Q: What surface does this nanobody cover on its target, a Novosphingobium protein containing a regulator of ribonuclease activity B domain?

The target sequence: MNFLRRWFGPKQRSVFSDEAVGDEQYDPETQEMILSSFDLLEHMSAKGESFEKERVVSHFFAGEPRNVSRAALMFQDLAFVTDIPDHDRLHVVGRALLSHQWVEQTMPLMCRLAGEFELNYDGWDCGPEIGPDQQLTILN

The starting binder: EVQLVESGGGLVQAGESLRLSCAASGSTSGISMMGWYRQPPGKQREGVAAIFSSGSTYYAESVKGRFAISKANAKNTVYLQMNSLRPEDTAVYYCKVSQDVVGYWGQGTQVTVSS

Folding the sequences together gives this model.
């Protein structure tokens, strides 16, 4: 890890201004995934969906079958349920309490993991809210 | 709820600058993102720029290097500095705030850039 990069990071803001210009911390593809995921949550909210309980969340990846298989093993080690409905497609299923914060934490992670396994991250979808005792057993 | 007050639109000539402002009021804790979208004549609304609570920013490719988004946190106000304006930047510009899984939109302000 290069400590000089951290030391010489951009510190360009005026000390006396209450106005701040942000910086680009993620590539544009990851930022667009965050914004589209916000749009999905906000659309669900406008339709009256609840955000009080966890939901089943499916994440979708695509790529070369060897890379799909490698990624599936890693996700299984992280206690996700995985499915390979086609040799070049990976579905990763977990549970989450949906929020803007969850999106901001999860979308960069999924995009980074996709890159590490040379896969494309195609986004996510969710099911209905589930109870605290309900297990993820729907994908054998 | 969040209420949004936009200002700063108008008619300018190509190459000139405008600065848009959007002040958020009401229940403003927990805002995740403030940003700007635009709807050009006869086209769908498109994202222009956003600033997240983390300080991270997004810009559409068509505006990079010309537009700058900034935020005054004490005022819950987001700004869009629009430099080197072009006729294709002509649109209704909308402020948007994302909070607690809800999106709030301003009423829009017209920006017209003549050659």
């Amino acid at each position: 890890m290069n400590f000089l990069r951290r030391w010489f990071g951009p510190k360009q803001r005026s000390v006396f201004s209450d106005e701040a210009v942000g910086d680009e911390q993620y590539d544009p593809e990851t930022q667009e995934m965050i914004l589209s995921s916000f749009d999905l949550l906000e659309h669900m909210s406008a339709k009256g969906e609840s955000f009080e309980k966890e939901r089943v969340v499916s994440h979708f990846f695509a790529g070369e079958p060897r890379n799909v298989s490698r990624a599936a093993l890693m996700f299984q080690d992280l206690a996700f349920v995985t499915d390979i409905p086609d040799h070049d497609r990976l579905h990763v299923v977990g549970r989450a309490l949906l929020s803007h914060q969850w999106v901001e934490q999860t979308m960069p992670l999924m995009c980074r993991l996709a890159g590490e396994f040379e896969l494309n991250y195609d986004g996510w979808d969710c099911g209905p809210e589930i109870g605290p005792d309900q297990q993820l057993t729907i994908l054998n | 709820e969040v209420q949004l007050v936009e200002s700063g639109g108008g008619l300018v000539q190509a190459g000139e600058s405008l600065r848009l402002s959007c002040a958020a009021s009401g229940s403003t804790s927990g805002i995740s993102m403030m940003g700007w979208y635009r709807q050009p004549p006869g086209k769908q609304r498109e994202g222009v720029a956003a600033i997240f609570s983390s300080g991270s920013t997004y810009y559409a490719e068509s505006v990079k290097g010309r537009f700058a988004i900034s935020k005054a946190n004490a005022k819950n106000t987001v700004y869009l500095q629009m430099n080197s304006l072009r006729p294709e930047d002509t649109a209704v510009y909308y402020c948007k705030v994302s909070q607690d899984v809800v999106g709030y939109w301003g009423q829009g302000t017209q920006v017209t850039v003549s050659s």

A: It covers a helical face and an acidic loop. Numbering sequentially along each chain, binder F52 in CDR2 lies against target Q31, I34, L35 and F38, while the nearby binder backbone hydrogen-bonds to target D23. In CDR3, K96 forms salt bridges with target D39 and E42, and V101 rests on target L41, S45 and F51. All structures and binding effects here come from computation, not measurement.

Q: Is predicted binding lower or higher after F52V?

A: Much lower. The binder's ring spans target Q31, I34, L35 and F38, and with valine no reliable pose emerges. The smaller side chain probably leaves this largely hydrophobic patch underfilled in the starting design.

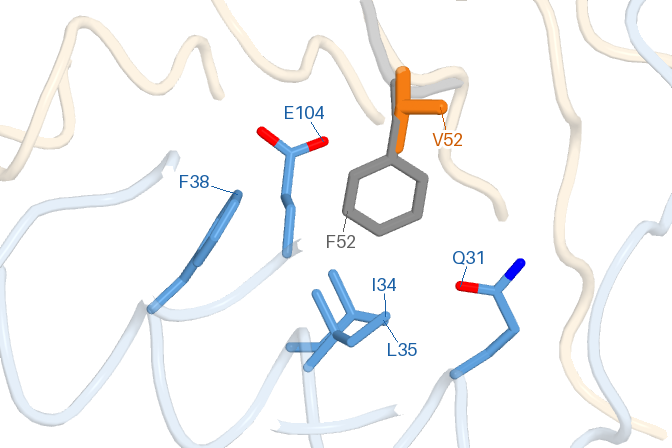
F52V laid onto the earlier pose near target Q31, I34, L35 and F38, with the old side chain grey, the new one orange and target residues blue. Dashes in these pictures mark polar contacts in a single prediction; some don't hold up in repeat predictions, and the text doesn't count them.

Q: How does the variant with T57R and V102G stack up against the current lead, the starting design?

A: Far behind it in predicted binding. In CDR2, T57 makes backbone hydrogen bonds with target D23 and Q31, while V102 in CDR3 only grazes the target. The variant cannot be placed confidently, and neither substitution can be blamed individually.

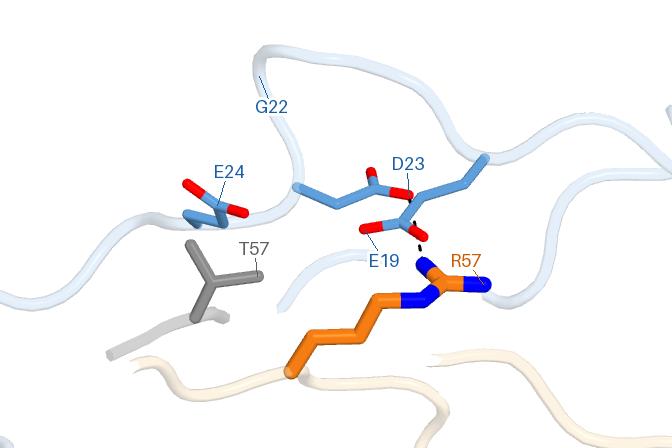
T57R beside target E19, G22, D23 and E24.

Q: Does Y58I favour or disfavour binding?

A: It is predicted to disfavour binding. Y58 in CDR2 lies against target Q31, E32 and L35, and isoleucine yields no dependable pose. A branched, wholly nonpolar side chain may suit this partly polar spot poorly.

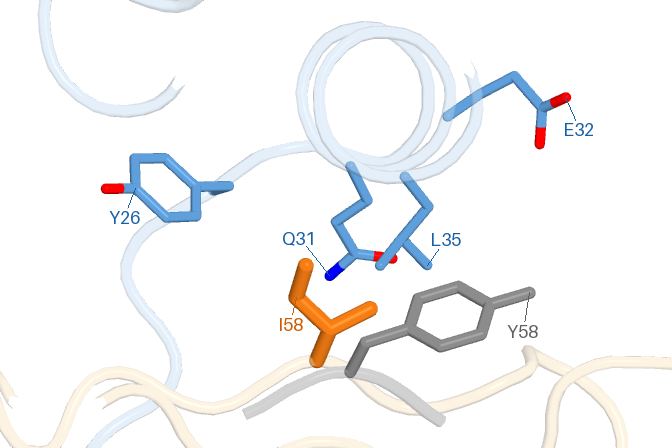
Y58I with target Y26, Q31, E32 and L35.

Q: True or false: S53Y with Y58E would outperform the current lead.

A: False, it is predicted to underperform badly. Binder S53 in CDR2 scarcely reaches target E104, and no convincing complex forms. Glutamate replacing binder Y58 might repel target E32, though the added tyrosine could also be responsible.

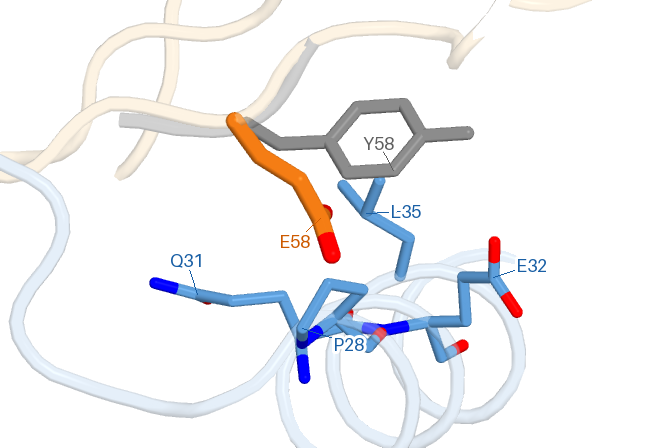
Y58E laid onto the earlier pose near target P28, Q31, E32 and L35.

Q: Is predicted binding lower or higher after Y58S with Y59R?

A: Higher, and this becomes the current lead. Binder S58 keeps only the contact with target Q31, while its neighbour at 59 goes from brushing target E24 to brushing Q31. Binder F52, S56 and S98 gain packing against target E104, Y26 and H100 respectively, but the backbone bonds to target D23 and the bond from S56 to target Q31 disappear. The new packing may outweigh those losses, with neither substitution earning sole credit.

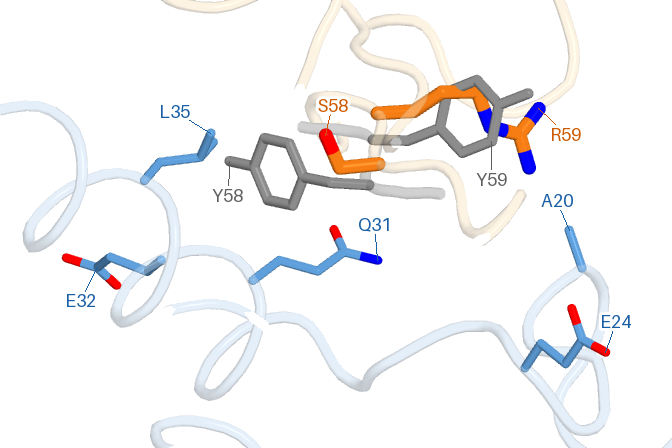
Y58S and Y59R with target A20, E24, Q31, E32 and L35.

Q: How does R59S compare with the current lead?

A: Roughly level in predicted binding, so R59 stays. Both side chains touch the target only lightly. The backbone bonds to target D23 return and binder S56 bonds to target Q25, while binder F52 leaves target E104. Arginine itself seems dispensable here.

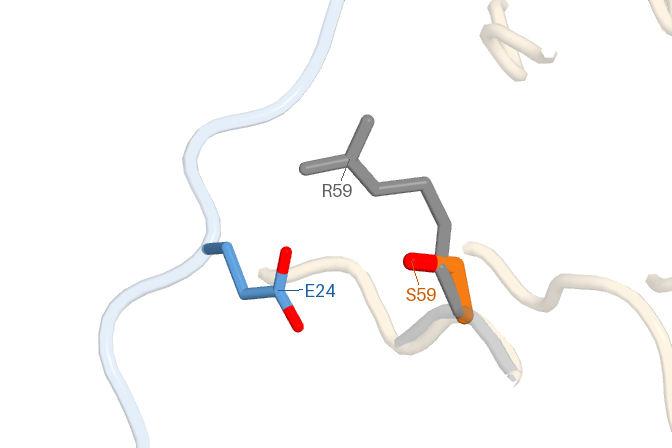
R59S near target E24, with the old binder laid onto the new pose.

Q: Does F52A with S54G favour or disfavour binding?

A: It strongly disfavours predicted binding. Binder F52 covers target I34, L35, F38 and E104, whereas S54 in CDR2 is peripheral. No trustworthy pose remains. Alanine may leave a cavity, and glycine may loosen the loop.

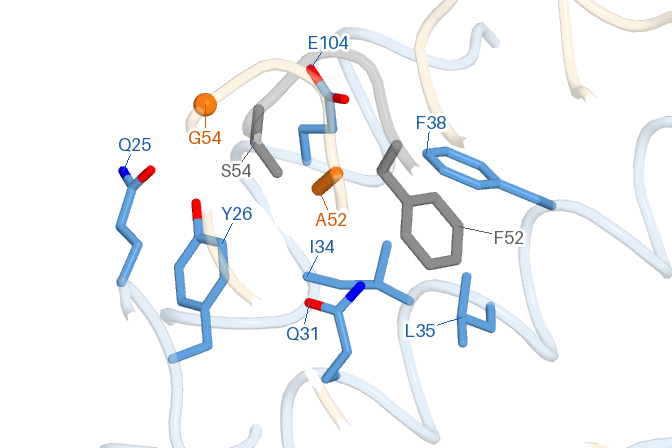
F52A and S54G with target Y26, I34, L35, F38 and E104.

Q: True or false: S53K with S98H would beat the current lead.

A: False, it is expected to fall far short. S98 in CDR3 hydrogen-bonds to target E42 and nestles against target F38 and H100, while binder S53 skims target E104. Histidine may be too bulky, but with paired substitutions and no reliable pose, that remains a guess.

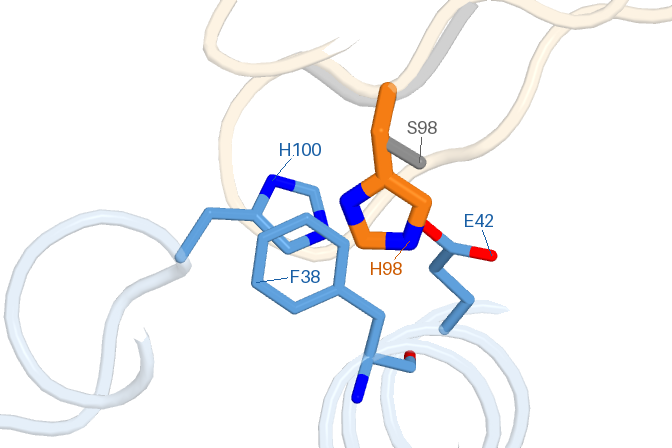
S98H laid onto the earlier pose near target F38, E42 and H100.

Q: Is predicted binding lower or higher after R59H with G103D?

A: Much lower. Binder R59 hardly meets target Q31, and G103 in CDR3 sits just beside target E42. The variant finds no clear placement. Aspartate would bring like charges together, a plausible but unisolated cause.

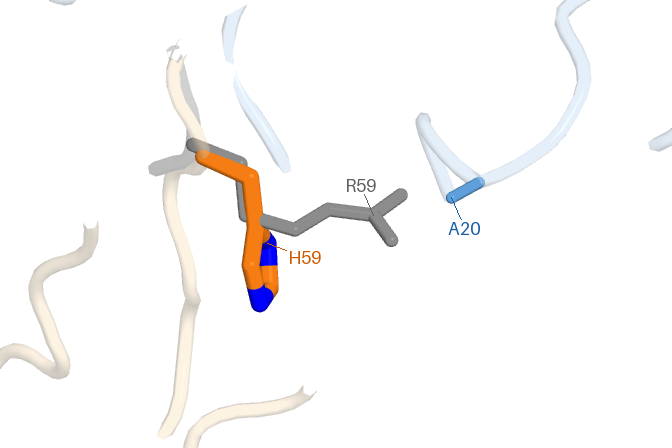
R59H laid onto the earlier pose near target A20.

Q: How does G103A stack up against the current lead?

A: Ahead of it in predicted binding, so it is carried forward. Where glycine only grazes target E42, alanine packs against it, suggesting that the methyl group fills a small gap. Binder S56 also gains contact with target Q25, while binder F52 loses target E104.

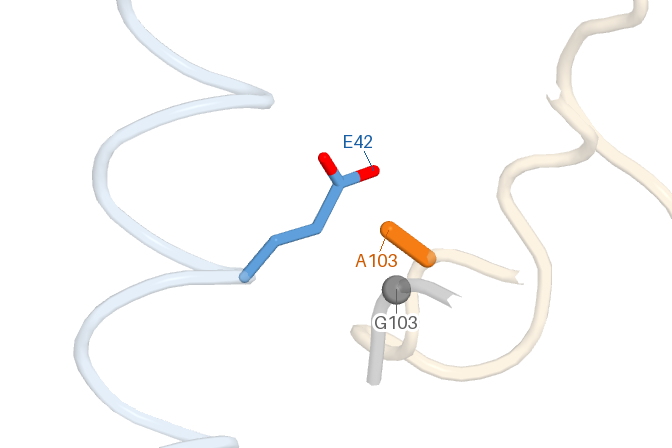
G103A beside target E42.

Q: Does I51R with A103V favour or disfavour binding?

A: It is predicted to disfavour binding heavily. I51 in CDR2 lies at the fringe, near target A20 and G22, and binder A103 rests on target E42. No confident arrangement results. Valine may overfill that gap, or arginine may disturb a position that usually faces into the nanobody fold.

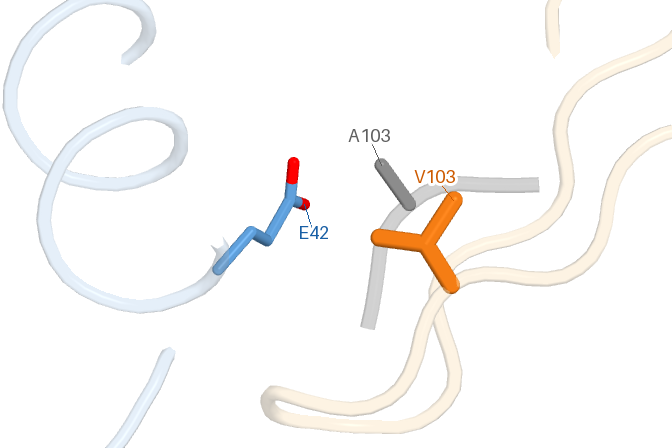
A103V beside target E42.

Q: True or false: S58T with K96R would outperform the current lead.

A: False, its computed binding is far worse. Yet binder T58 keeps target Q31 and adds L35, and binder R96 retains the salt bridges to target D39 and E42. Binder V101 loses contact with target S99, but the contacts do not explain so large a drop.

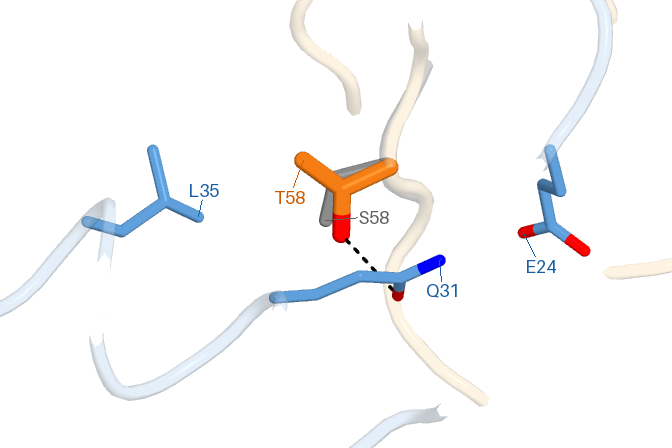
S58T with target E24, Q31 and L35.

Q: Is predicted binding lower or higher after F52V with R59Y?

A: Higher, and both join the current lead. The pose shifts, and binder position 52 trades target I34, L35 and F38 for Y26 and Q31. Binder M33 and A50 now cover target L35, and binder S54 meets target Y26. Binder R59, by now salt-bridged to target E24, gives way to a tyrosine that just brushes target F16. Binder T57 loses its bond to target Q31, and binder S98 leaves target F38.

F52V alone fares badly in the starting design, so its effect apparently depends on R59Y, the earlier substitutions, or both.

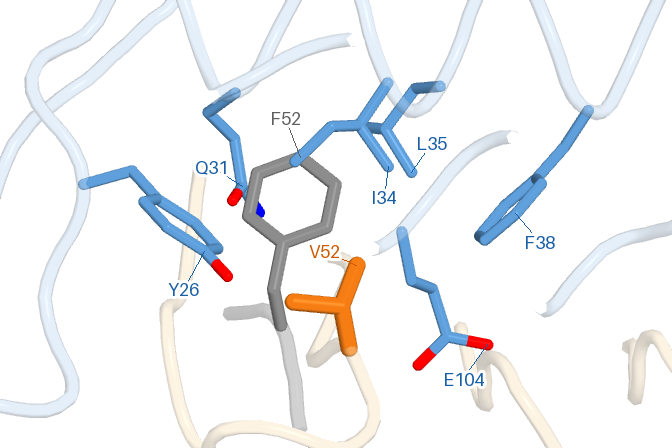
F52V with target Y26, Q31, I34, L35 and F38.

Q: How does S58Y measure up against the current lead?

A: Far behind it in predicted binding. Binder S58 now hydrogen-bonds to target Q31. Restoring tyrosine gives packing against target Q31 and L35, but without that bond and in a different pose. The original residue may no longer fit the rearranged interface.

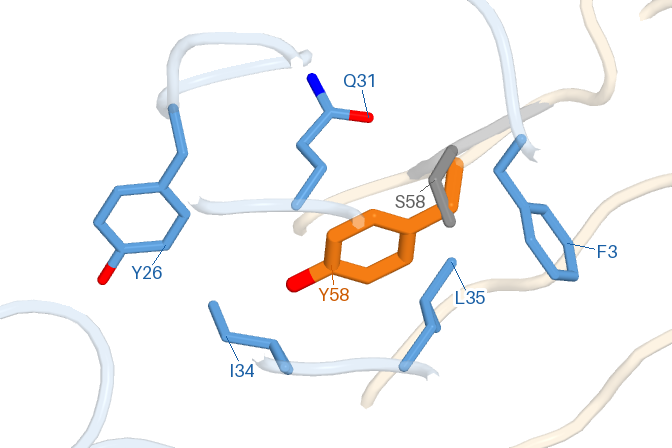
S58Y near target Y26, Q31, I34 and L35, with the old binder laid onto the new pose.

Q: Does Y59L favour or disfavour binding?

A: It disfavours modelled binding. Binder Y59 only skims target F16, while leucine makes no lasting contact and the pose shifts. So faint a contact explains little, although tyrosine might help position CDR2.

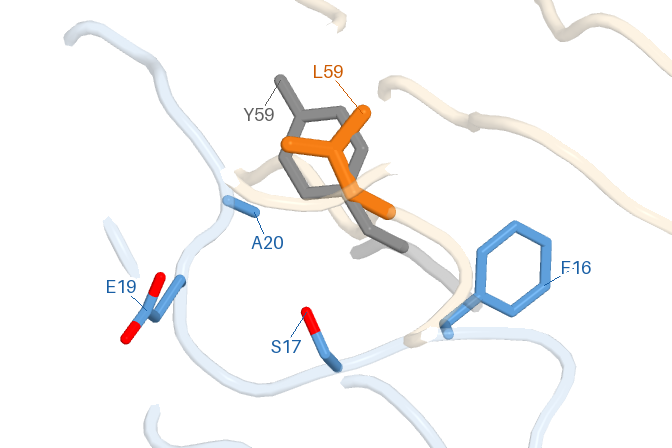
Y59L with target F16, S17, E19 and A20.

Q: True or false: G55S would beat the current lead.

A: False, it is predicted to underperform. G55 in CDR2 lightly touches target E24 and Q25, and serine grazes only Q25. The contacts say little, but glycine may permit a backbone turn that serine strains.

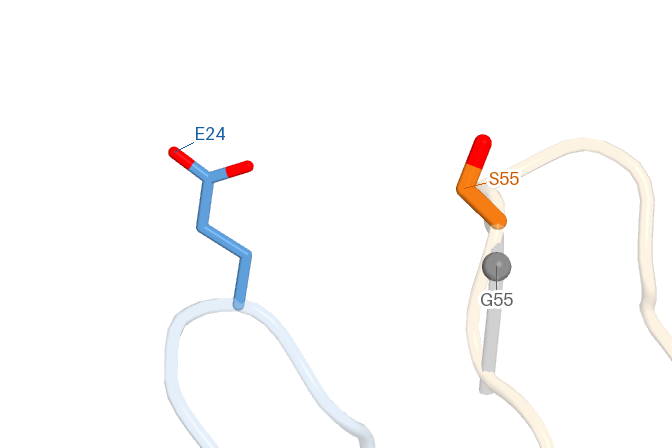
G55S beside target E24.

Q: Which design is best overall?

A: The one carrying F52V, Y58S and G103A, with position 59 back at its original tyrosine. Its predicted binding is far better than the starting design's, and its interface is modelled with confidence.

Its sequence: EVQLVESGGGLVQAGESLRLSCAASGSTSGISMMGWYRQPPGKQREGVAAIVSSGSTSYAESVKGRFAISKANAKNTVYLQMNSLRPEDTAVYYCKVSQDVVAYWGQGTQVTVSS

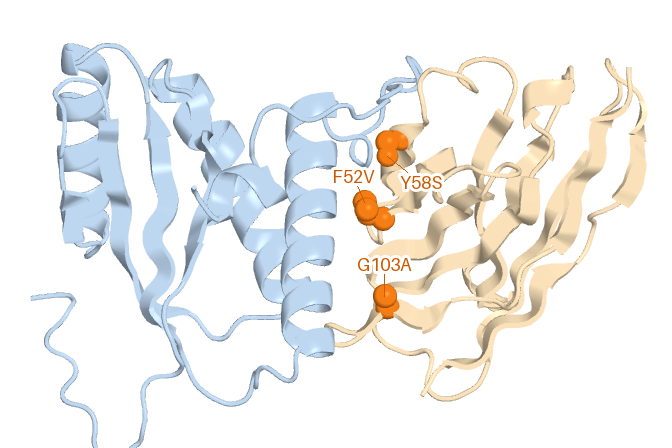
The whole final complex, with the target pale blue, the binder pale orange and side chains that differ from the start as orange spheres.

Q: What does this target want from a binder?

A: Around target E42, the predictions favour a lysine at binder 96 that also pairs with target D39, a hydrogen-bonding serine at 98 and an alanine at 103. Binder V101 supplies nonpolar packing against target L41 and F51, while binder S32, M33 and A50 together cover target L35 and F38.

In CDR2, they favour a combination of compact residues: V52 against target Y26 and Q31, with S56 and S58 hydrogen-bonding to that glutamine. Binder G55 and Y59 are worth keeping despite their slight contacts.

They argue against shrinking binder 52 in isolation from the starting design, or restoring tyrosine at 58 once the pose has shifted. Acidic residues facing target E32 or E42, and larger side chains at binder 53, 96, 98 or 103, also look risky, though that evidence comes only from paired substitutions.